Redesigning a minibinder for the flagellar protein FliS

The target was FliS, a flagellar protein from Bacillaceae. Its binding site was a mostly helical surface, with a hydrophobic patch bordered by arginines. The starting design was a helical minibinder of 68 residues.

Target sequence: MKLSSGIDIKVQAEIYRLGLFIGFFQVKNVIEWADQLIEKLDQPPYEILEISLSSHATRAIMCSKLTDVKEECDEAIPIQGILSLLHNELFQTSDVTEICTYMYRLVGHIPESCEDMERSIINLTDGWKMAVEGYYGDIEEVRVEIYEFLKEFESN

Starting binder: MSSELYKAFEELVKKKYPKYKDDVDKLMHLLWVWADIENVDIEKLLENDPEAFLKFAEEFLEIYLKSR

The predicted pose of the binder on its target:
């Protein structure tokens, strides 16, 4: 099975880079990902081997190494990938406040081509904050809206 | 966020990254997020060691802008 054609390593690297930038991933998670790729691929890319060997890298250094893997692609795809991971995390933990924190941190990384997605994220995370703090809105209604939004990015 | 922090960061962007001078508000937000993730109190850092603040902010800008 050709993992690179089915998973697109360049897209996965960008997903991990974004996850580091929003605090969803730690450096060790990136190394584990690189190790899994090395185990599965006949000829792992040099950049993946370098990442696997970077156990002492700071978050900043690892973000830089992940950028070296990146190729031009549809910029929306890695954003959707992060949102899919946040969907899975929300269903495991039910911690809406935590998920809203990650979603809001993601805003600065959303490309201009995804303006509607960016606006939805801002509206939902602001709505959650207002409802939780008692300023405006119904907590359970906003909770449902956040679950419904992230469900759009569910991966099988 | 203090006006001193914003002004110091704005001066850094204008001096070393002038291409992004109109994006200071967005970059400041992203720096704040980065600092929170790294457990760095950038207001205290600027107050106690301005050169360390500038180094921290510049490292962030280098990695974020590299991806653009």
């Amino acid at each position: 099975m050709k993992l690179s054609s089915g998973i697109d390593i360049k897209v996965q690297a960008e997903i991990y880079r974004l996850g580091l930038f929003i605090g969803f991933f730690q450096v060790k998670n990136v190394i584990e990902w690189a190790d899994q790729l090395i185990e599965k691929l006949d000829q792992p890319p040099y950049e993946i081997l370098e990442i696997s060997l970077s156990s002492h890298a700071t978050r900043a250094i690892m973000c830089s190494k992940l950028t070296d893997v990146k190729e031009e692609c549809d910029e929306a795809i890695p954003i959707q990938g992060i949102l899919s991971l946040l969907h899975n995390e929300l269903f495991q933990t039910s911690d809406v406040t935590e998920i809203c924190t990650y979603m809001y941190r993601l805003v600065g990384h959303i490309p201009e081509s995804c303006e509607d997605m960016e606006r939805s994220i801002i509206n939902l995370t602001d709505g959650w904050k207002m409802a939780v703090e008692g300023y405006y809105g119904d907590i359970e209604e906003v909770r449902v809206e956040i679950y419904e939004f992230l469900k759009e990015f569910e991966s099988n | 966020m203090s006006s001193e922090l914003y002004k110091a960061f704005e001066e850094l962007v204008k001096k070393k990254y002038p291409k992004y001078k109109d994006d200071v508000d967005k970059l400041m937000h992203l720096l704040w997020v980065w600092a929170d993730i790294e457990n760095v109190d950038i207001e205290k850092l600027l107050e106690n060691d301005p050169e360390a603040f500038l180094k921290f902010a510049e490292e962030f800008l280098e990695i974020y802008l590299k991806s653009r």

The binder's second and fourth helices lay against Phe21, Ile22 and Ala60 of FliS and the nearby Arg59 and Arg105. All structures were predicted, and all verdicts on binding were computed from them rather than measured. Each round made replacements in the best design so far, called the reference, and was judged against it.

Round 1 tried Lys26→Thr/Ile37→Met/Tyr64→Trp. On the target, Lys26 had touched Gly108, Ile37 had covered Ile22, Gly23, Arg59 and Arg105, and Tyr64 had met Phe21 and His109 while hydrogen bonding to the Gly108 backbone. The calculation strongly disfavored the set. Thr26 kept its contact, but Met37 held only Ile22 and Arg59, and Trp64 merely grazed Gly108. Lost packing and the missing hydrogen bond may both have contributed.

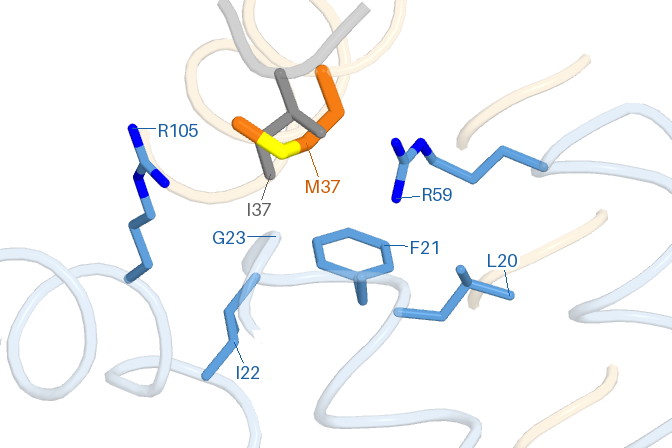
Ile37→Met near FliS Ile22, Arg59 and Arg105, with the old side chain gray, the new one orange and target residues blue. Throughout, dashed lines are the polar contacts of just the one model drawn; the text counts only contacts that most of the models share.

Round 2 changed the same isoleucine alone, as Ile37→Leu. This was predicted to be tolerated, with no gain, so the reference stayed. Leucine kept the target's Ile22 and Gly23 and traded the arginines for Phe21, suggesting that a similarly sized aliphatic group could fill the spot.

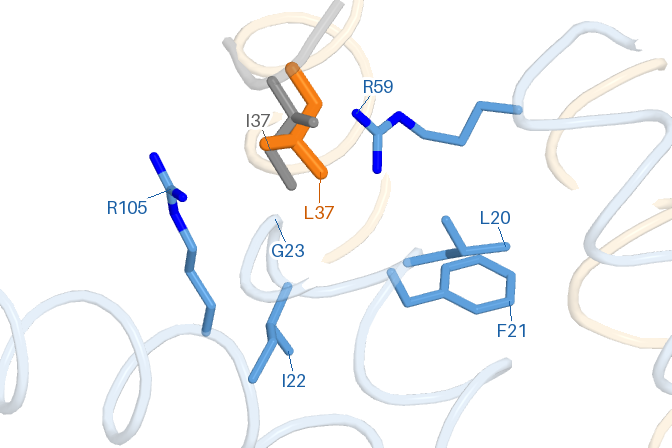
Ile37→Leu beside FliS Phe21, Ile22 and Gly23.

In round 3, Val33→Pro replaced a residue resting on the target's Arg105. The predicted effect was neutral. Proline still met Arg105, although binder Lys26 lost Gly108 and Trp34 lost Cys63. Proline usually strains a helix, and the contacts did not explain why it cost so little here.

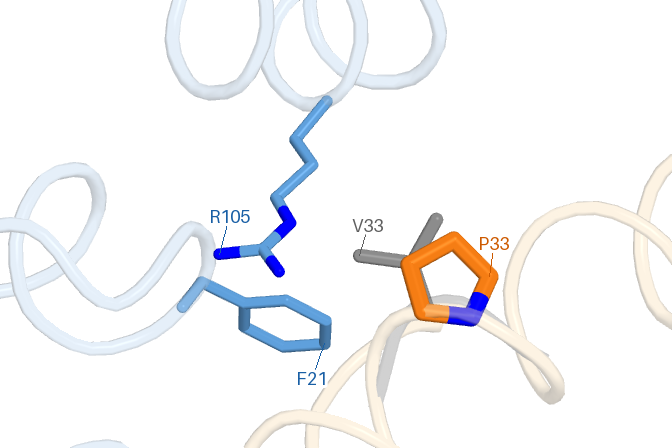
Val33→Pro with FliS Phe21 and Arg105.

Round 4 combined Trp34→Glu/Glu38→Ser/Ile63→Leu. The tryptophan had spanned FliS Phe21, Arg59, Ala60 and Cys63, the glutamate had paired with Arg59, and the isoleucine had touched Phe21 and Ala60. The combination was predicted to be damaging. Glu34 took over the salt bridge to Arg59, Ser38 hardly reached that residue, and Leu63 added Cys63. The relocated charge pair probably could not replace the tryptophan's broad packing, though the leucine may have shared the blame.

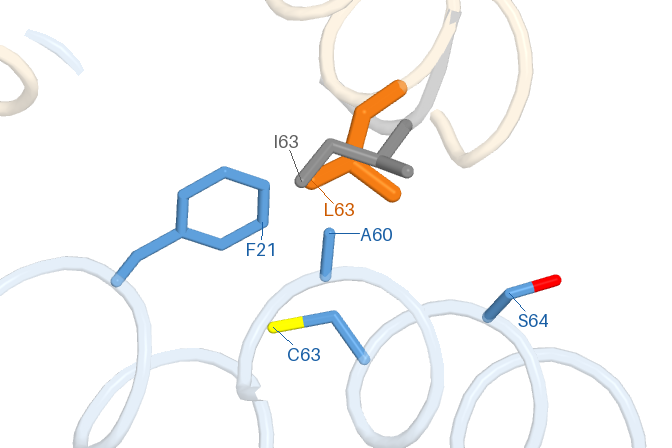
Ile63→Leu against FliS Phe21, Ala60 and Cys63.

Round 5 introduced Val33→Leu/Ile37→Phe/Phe60→Ile. Val33 and Ile37 had shared the target's Arg105, while Phe60 had leaned on its Phe21. The predicted effect was strongly negative, and the binder could not be placed reliably. All the new side chains were hydrophobic, so a mismatch of shape was a plausible cause.

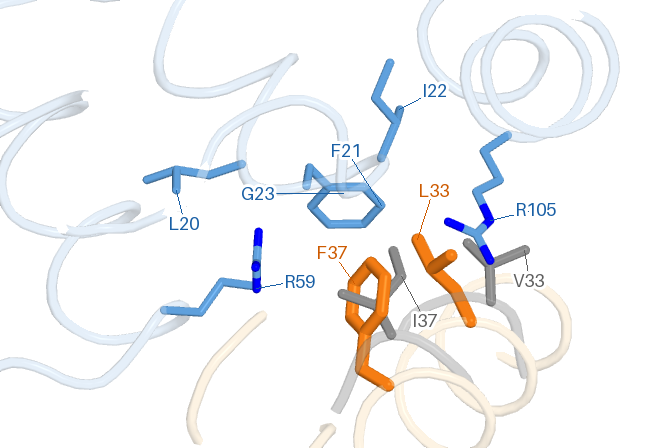
Ile37→Phe and Val33→Leu near FliS Phe21, Ile22 and Arg105.

Round 6 tested Asp36→Val, where the aspartate had formed a salt bridge with FliS Arg105. The calculation had no real preference. Valine only brushed the arginine, which suggested that the bridge added little, as is common for charge pairs exposed to water.

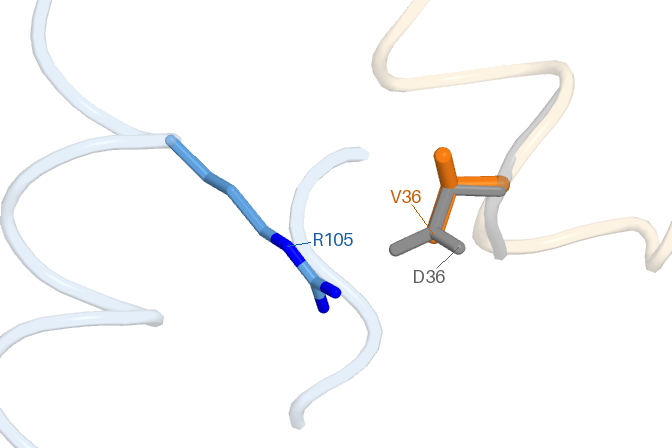
Asp36→Val next to FliS Arg105.

Round 7 brought Leu30→His/Trp34→Tyr/Ile37→Asp. Leu30 had touched the target's Gly108, and the other two had covered the patch around Phe21, Ile22 and Arg59. These replacements were heavily disfavored by the calculation. No dependable bound arrangement emerged, perhaps because a largely nonpolar face of the helix had become too polar.

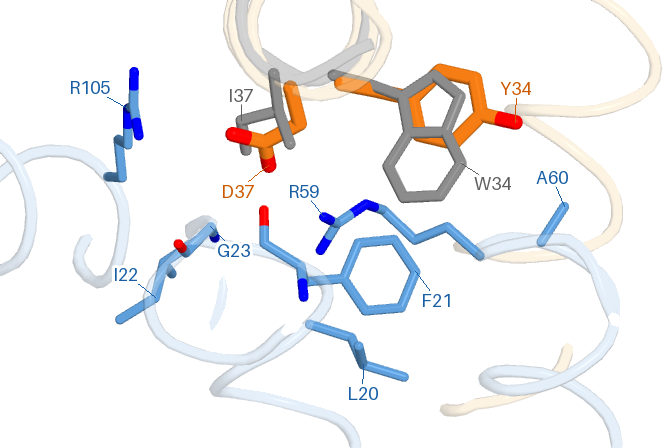
Ile37→Asp and Trp34→Tyr, laid onto the earlier design's pose, near FliS Phe21, Ile22 and Arg59.

Round 8 made Lys26→Met/Asp36→Ser/Lys66→Asn. The first two had contacted FliS Gly108 and Arg105, respectively, while Lys66 had hydrogen bonded to Ser64, rested on Thr67 and paired with Asp68. The predicted effect was negative. Met26 found no lasting partner, and Ser36 and Asn66 only skimmed the target. Since Asp36 had seemed dispensable, the lysine replacements were the likelier causes.

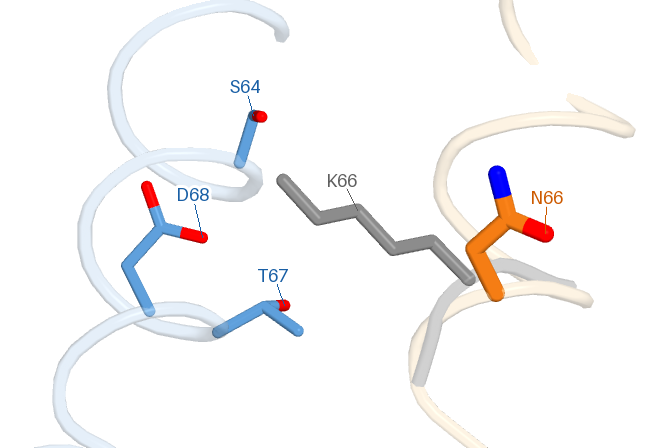
Lys66→Asn with FliS Ser64, Thr67 and Asp68.

Round 9 was Ile37→Lys, at the position touching the target's Ile22, Gly23, Arg59 and Arg105. It was predicted to be severely damaging, and the placement of the binder became uncertain. A positive charge probably suited neither the nonpolar patch nor the flanking arginines.

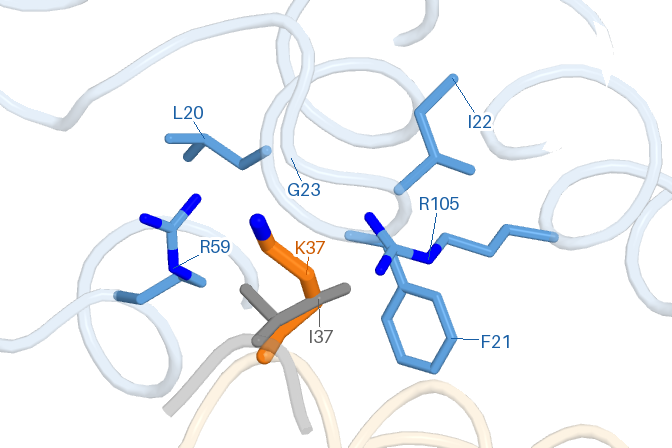
Ile37→Lys among FliS Ile22, Arg59 and Arg105.

Round 10 moved to the binder's tail with Arg68→Leu, a residue with no persistent target contact. The replacement was predicted to be tolerated but no better. Leucine found no partner either, and the starting design remained the reference.

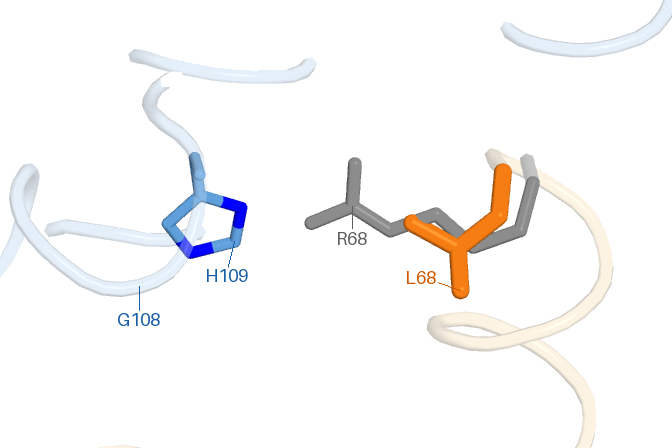
Arg68→Leu shown with FliS Gly108 and His109.

In round 11, Ile63→Ala altered a fourth-helix residue that had rested on the target's Phe21 and Ala60. The calculation favored it, and it became the reference. Alanine touched only Ala60, while binder Lys66 gained packing against Ser64 and Glu59 left Ala60. The smaller side chain may have let the helix settle more comfortably against FliS.

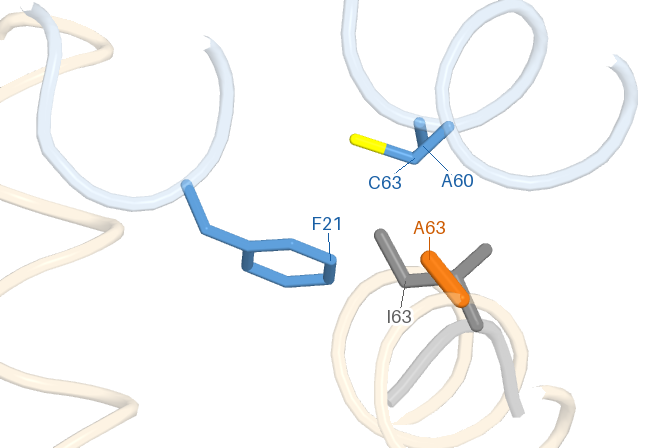
Ile63→Ala facing FliS Phe21, Ala60 and Cys63.

Round 12 applied Ala63→Leu to that new contact with the target's Ala60. A large negative effect was predicted. Leucine reached FliS Phe21, Ala60, Cys63 and Ser64, but binder Trp34 lost Cys63, and Lys66 lost its packing and backbone hydrogen bond with Ser64. The extra bulk seemed to win contacts at its neighbors' expense.

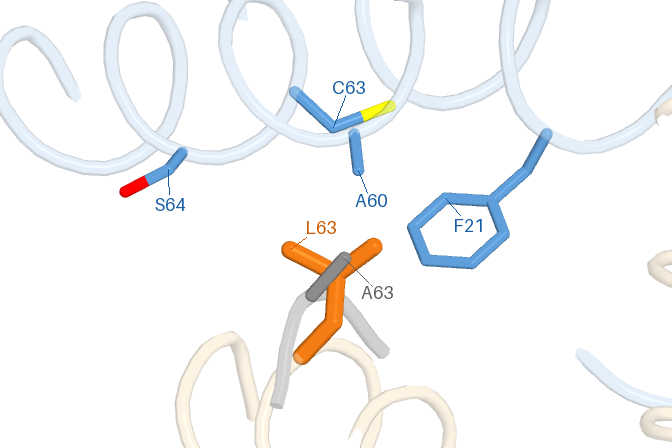
Ala63→Leu facing FliS Phe21, Ala60, Cys63 and Ser64.

Round 13 tried Leu30→Ala/Glu38→Asn/Ala63→His. Leu30 by then only grazed FliS Gly108 and His109, Glu38 paired with Arg59, and Ala63 sat on Ala60. The set was predicted to be highly damaging and gave no trustworthy model of the complex. Crowding at position 63 and loss of the salt bridge were both possible reasons.

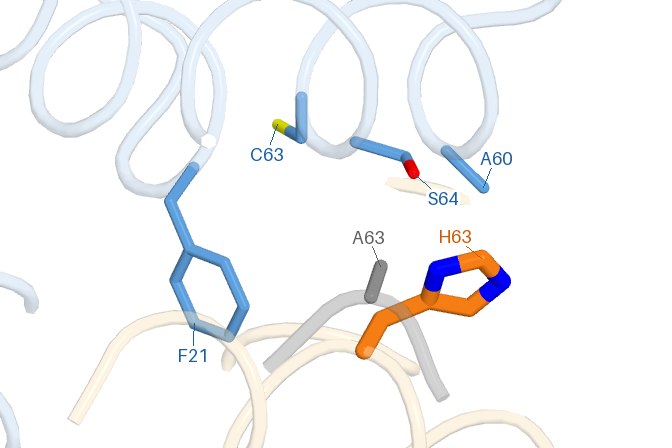
Ala63→His near FliS Phe21, Ala60 and Ser64.

Round 14 made Asp36→Asn/Ile37→Glu/Glu38→Arg, changing the isoleucine on the target's Ile22 and the acids paired with its Arg105 and Arg59. The calculation disfavored this by a wide margin and left the binding mode unresolved. The variant gave up the original salt bridges and probably set Arg38 against a like charge, so Glu37 could not be blamed alone.

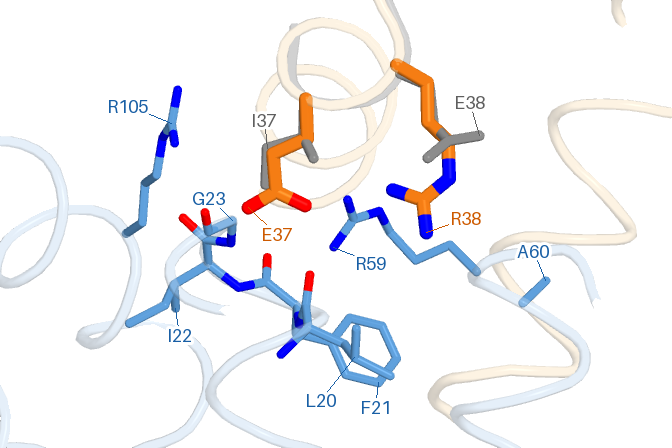
Ile37→Glu and Glu38→Arg, laid onto the earlier design's pose, near FliS Ile22, Arg59 and Arg105.

Round 15 tested Ile37→Glu by itself, between those same target arginines. The predicted effect was sharply negative, again without a reliable placement. An acid might seem a natural partner for arginines, but both charges had now fared badly here, suggesting that this spot needed nonpolar packing.

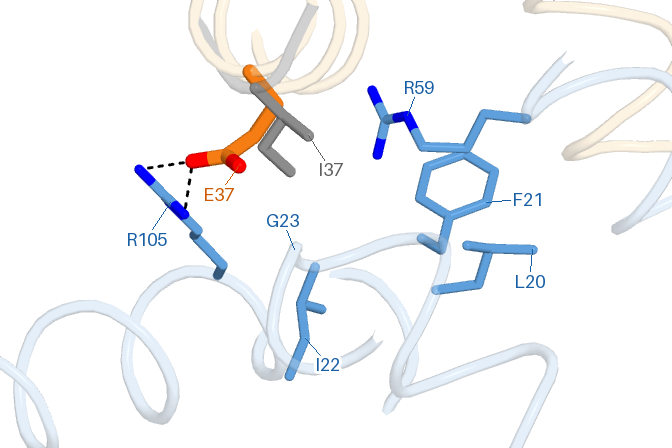
Ile37→Glu among FliS Ile22, Gly23, Arg59 and Arg105.

In round 16, Lys26→Ile changed the residue lying against the target's Gly108. The prediction was essentially unchanged, and the reference was kept. Isoleucine made only glancing contact with Gly108, so neither the lysine's charge nor its packing appeared important.

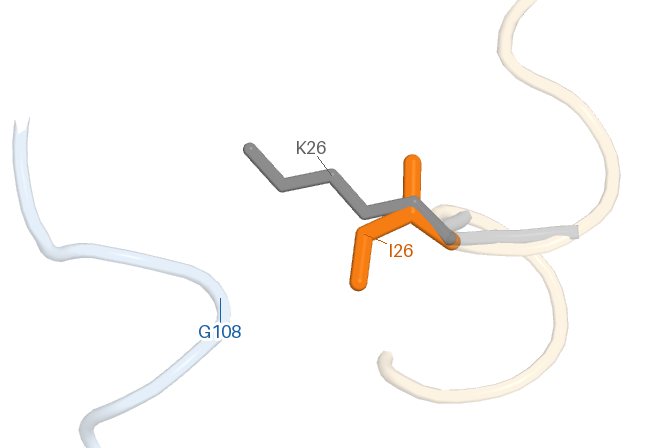
Lys26→Ile beside FliS Gly108.

Round 17 combined Leu30→Ile/Val33→Tyr/Phe60→Gln. Leu30 had skimmed FliS Gly108 and His109, Val33 had met Arg105, and Phe60 had met Phe21. Together they were predicted to be very damaging. Ile30 stayed peripheral and Tyr33 added the target's Tyr104, which binder His29 lost, while Gln60 gave up Phe21. Losing that aromatic contact may have outweighed the gains, which included a hydrogen bond from binder Glu59 to target Thr58.

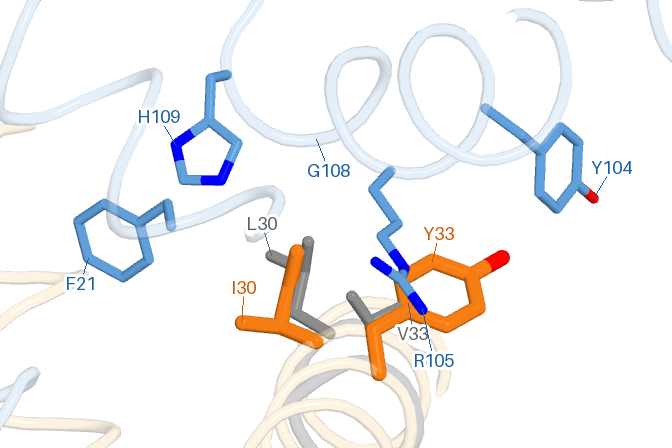
Val33→Tyr and Leu30→Ile near FliS Tyr104, Arg105, Gly108 and His109.

Round 18 introduced Trp34→Met/Glu38→Asp/Glu58→Asn. Trp34 had covered FliS Phe21, Arg59, Ala60 and Cys63, Glu38 had paired with Arg59, and Glu58 had no regular partner. The set was predicted to be advantageous and became the reference. Met34 retained all but Cys63, Asp38 kept the salt bridge, and Asn58 stayed out of the interface. Binder Glu59 gained a hydrogen bond to Thr58 and packing against Ile61, while His29 lost Tyr104 and Lys66 lost its hydrogen bonds to Ser64. Smaller side chains of similar chemistry may have allowed a better fit, but no single replacement could be credited.

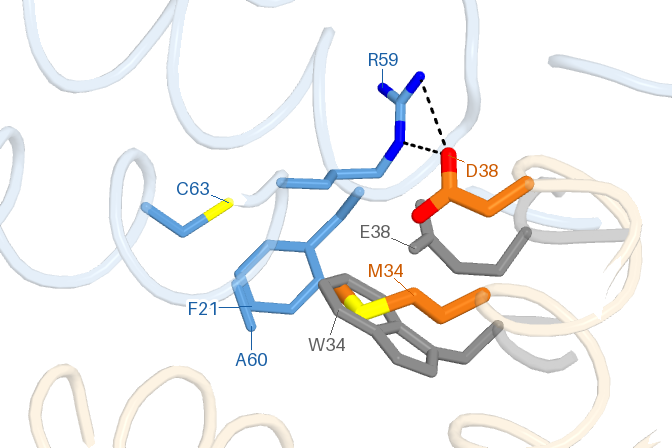
Trp34→Met and Glu38→Asp with FliS Phe21, Arg59, Ala60 and Cys63.

That design was the best overall. It carried Trp34→Met/Glu38→Asp/Glu58→Asn/Ile63→Ala, had a confidently modelled interface, and was strongly favored over the start by the calculation.

Final binder: MSSELYKAFEELVKKKYPKYKDDVDKLMHLLWVMADIDNVDIEKLLENDPEAFLKFANEFLEAYLKSR

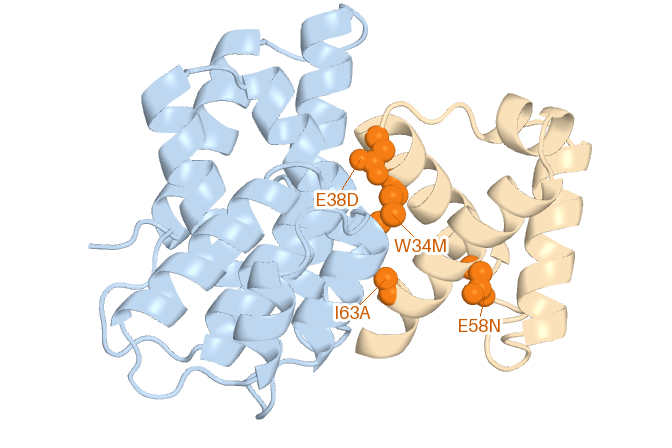
The whole final complex, with FliS pale blue, the binder pale orange and side chains that differ from the start as orange spheres.

Against FliS, the predictions favored a well-fitted nonpolar center. Binder position 37 did best with isoleucine or leucine against the target's Ile22 and Gly23, and position 63 with a small alanine against Ala60. Met34, Phe60 and Tyr64 gathered around the target's Phe21, and an acid at 38 paired with Arg59, although those positions were changed only in groups. The same caution applied to Lys66, which paired with the target's Asp68. Positions 26, 33, 36 and 68 each accepted a single replacement with little predicted effect.

The clearest things to avoid were a charge of either sign at 37 and a bulky side chain at 63. Combinations that put polar residues at 34 or 60 were also disfavored. Overall, the predictions favored side chains that fitted their space and left room for their neighbors, even over ones that touched more of the target.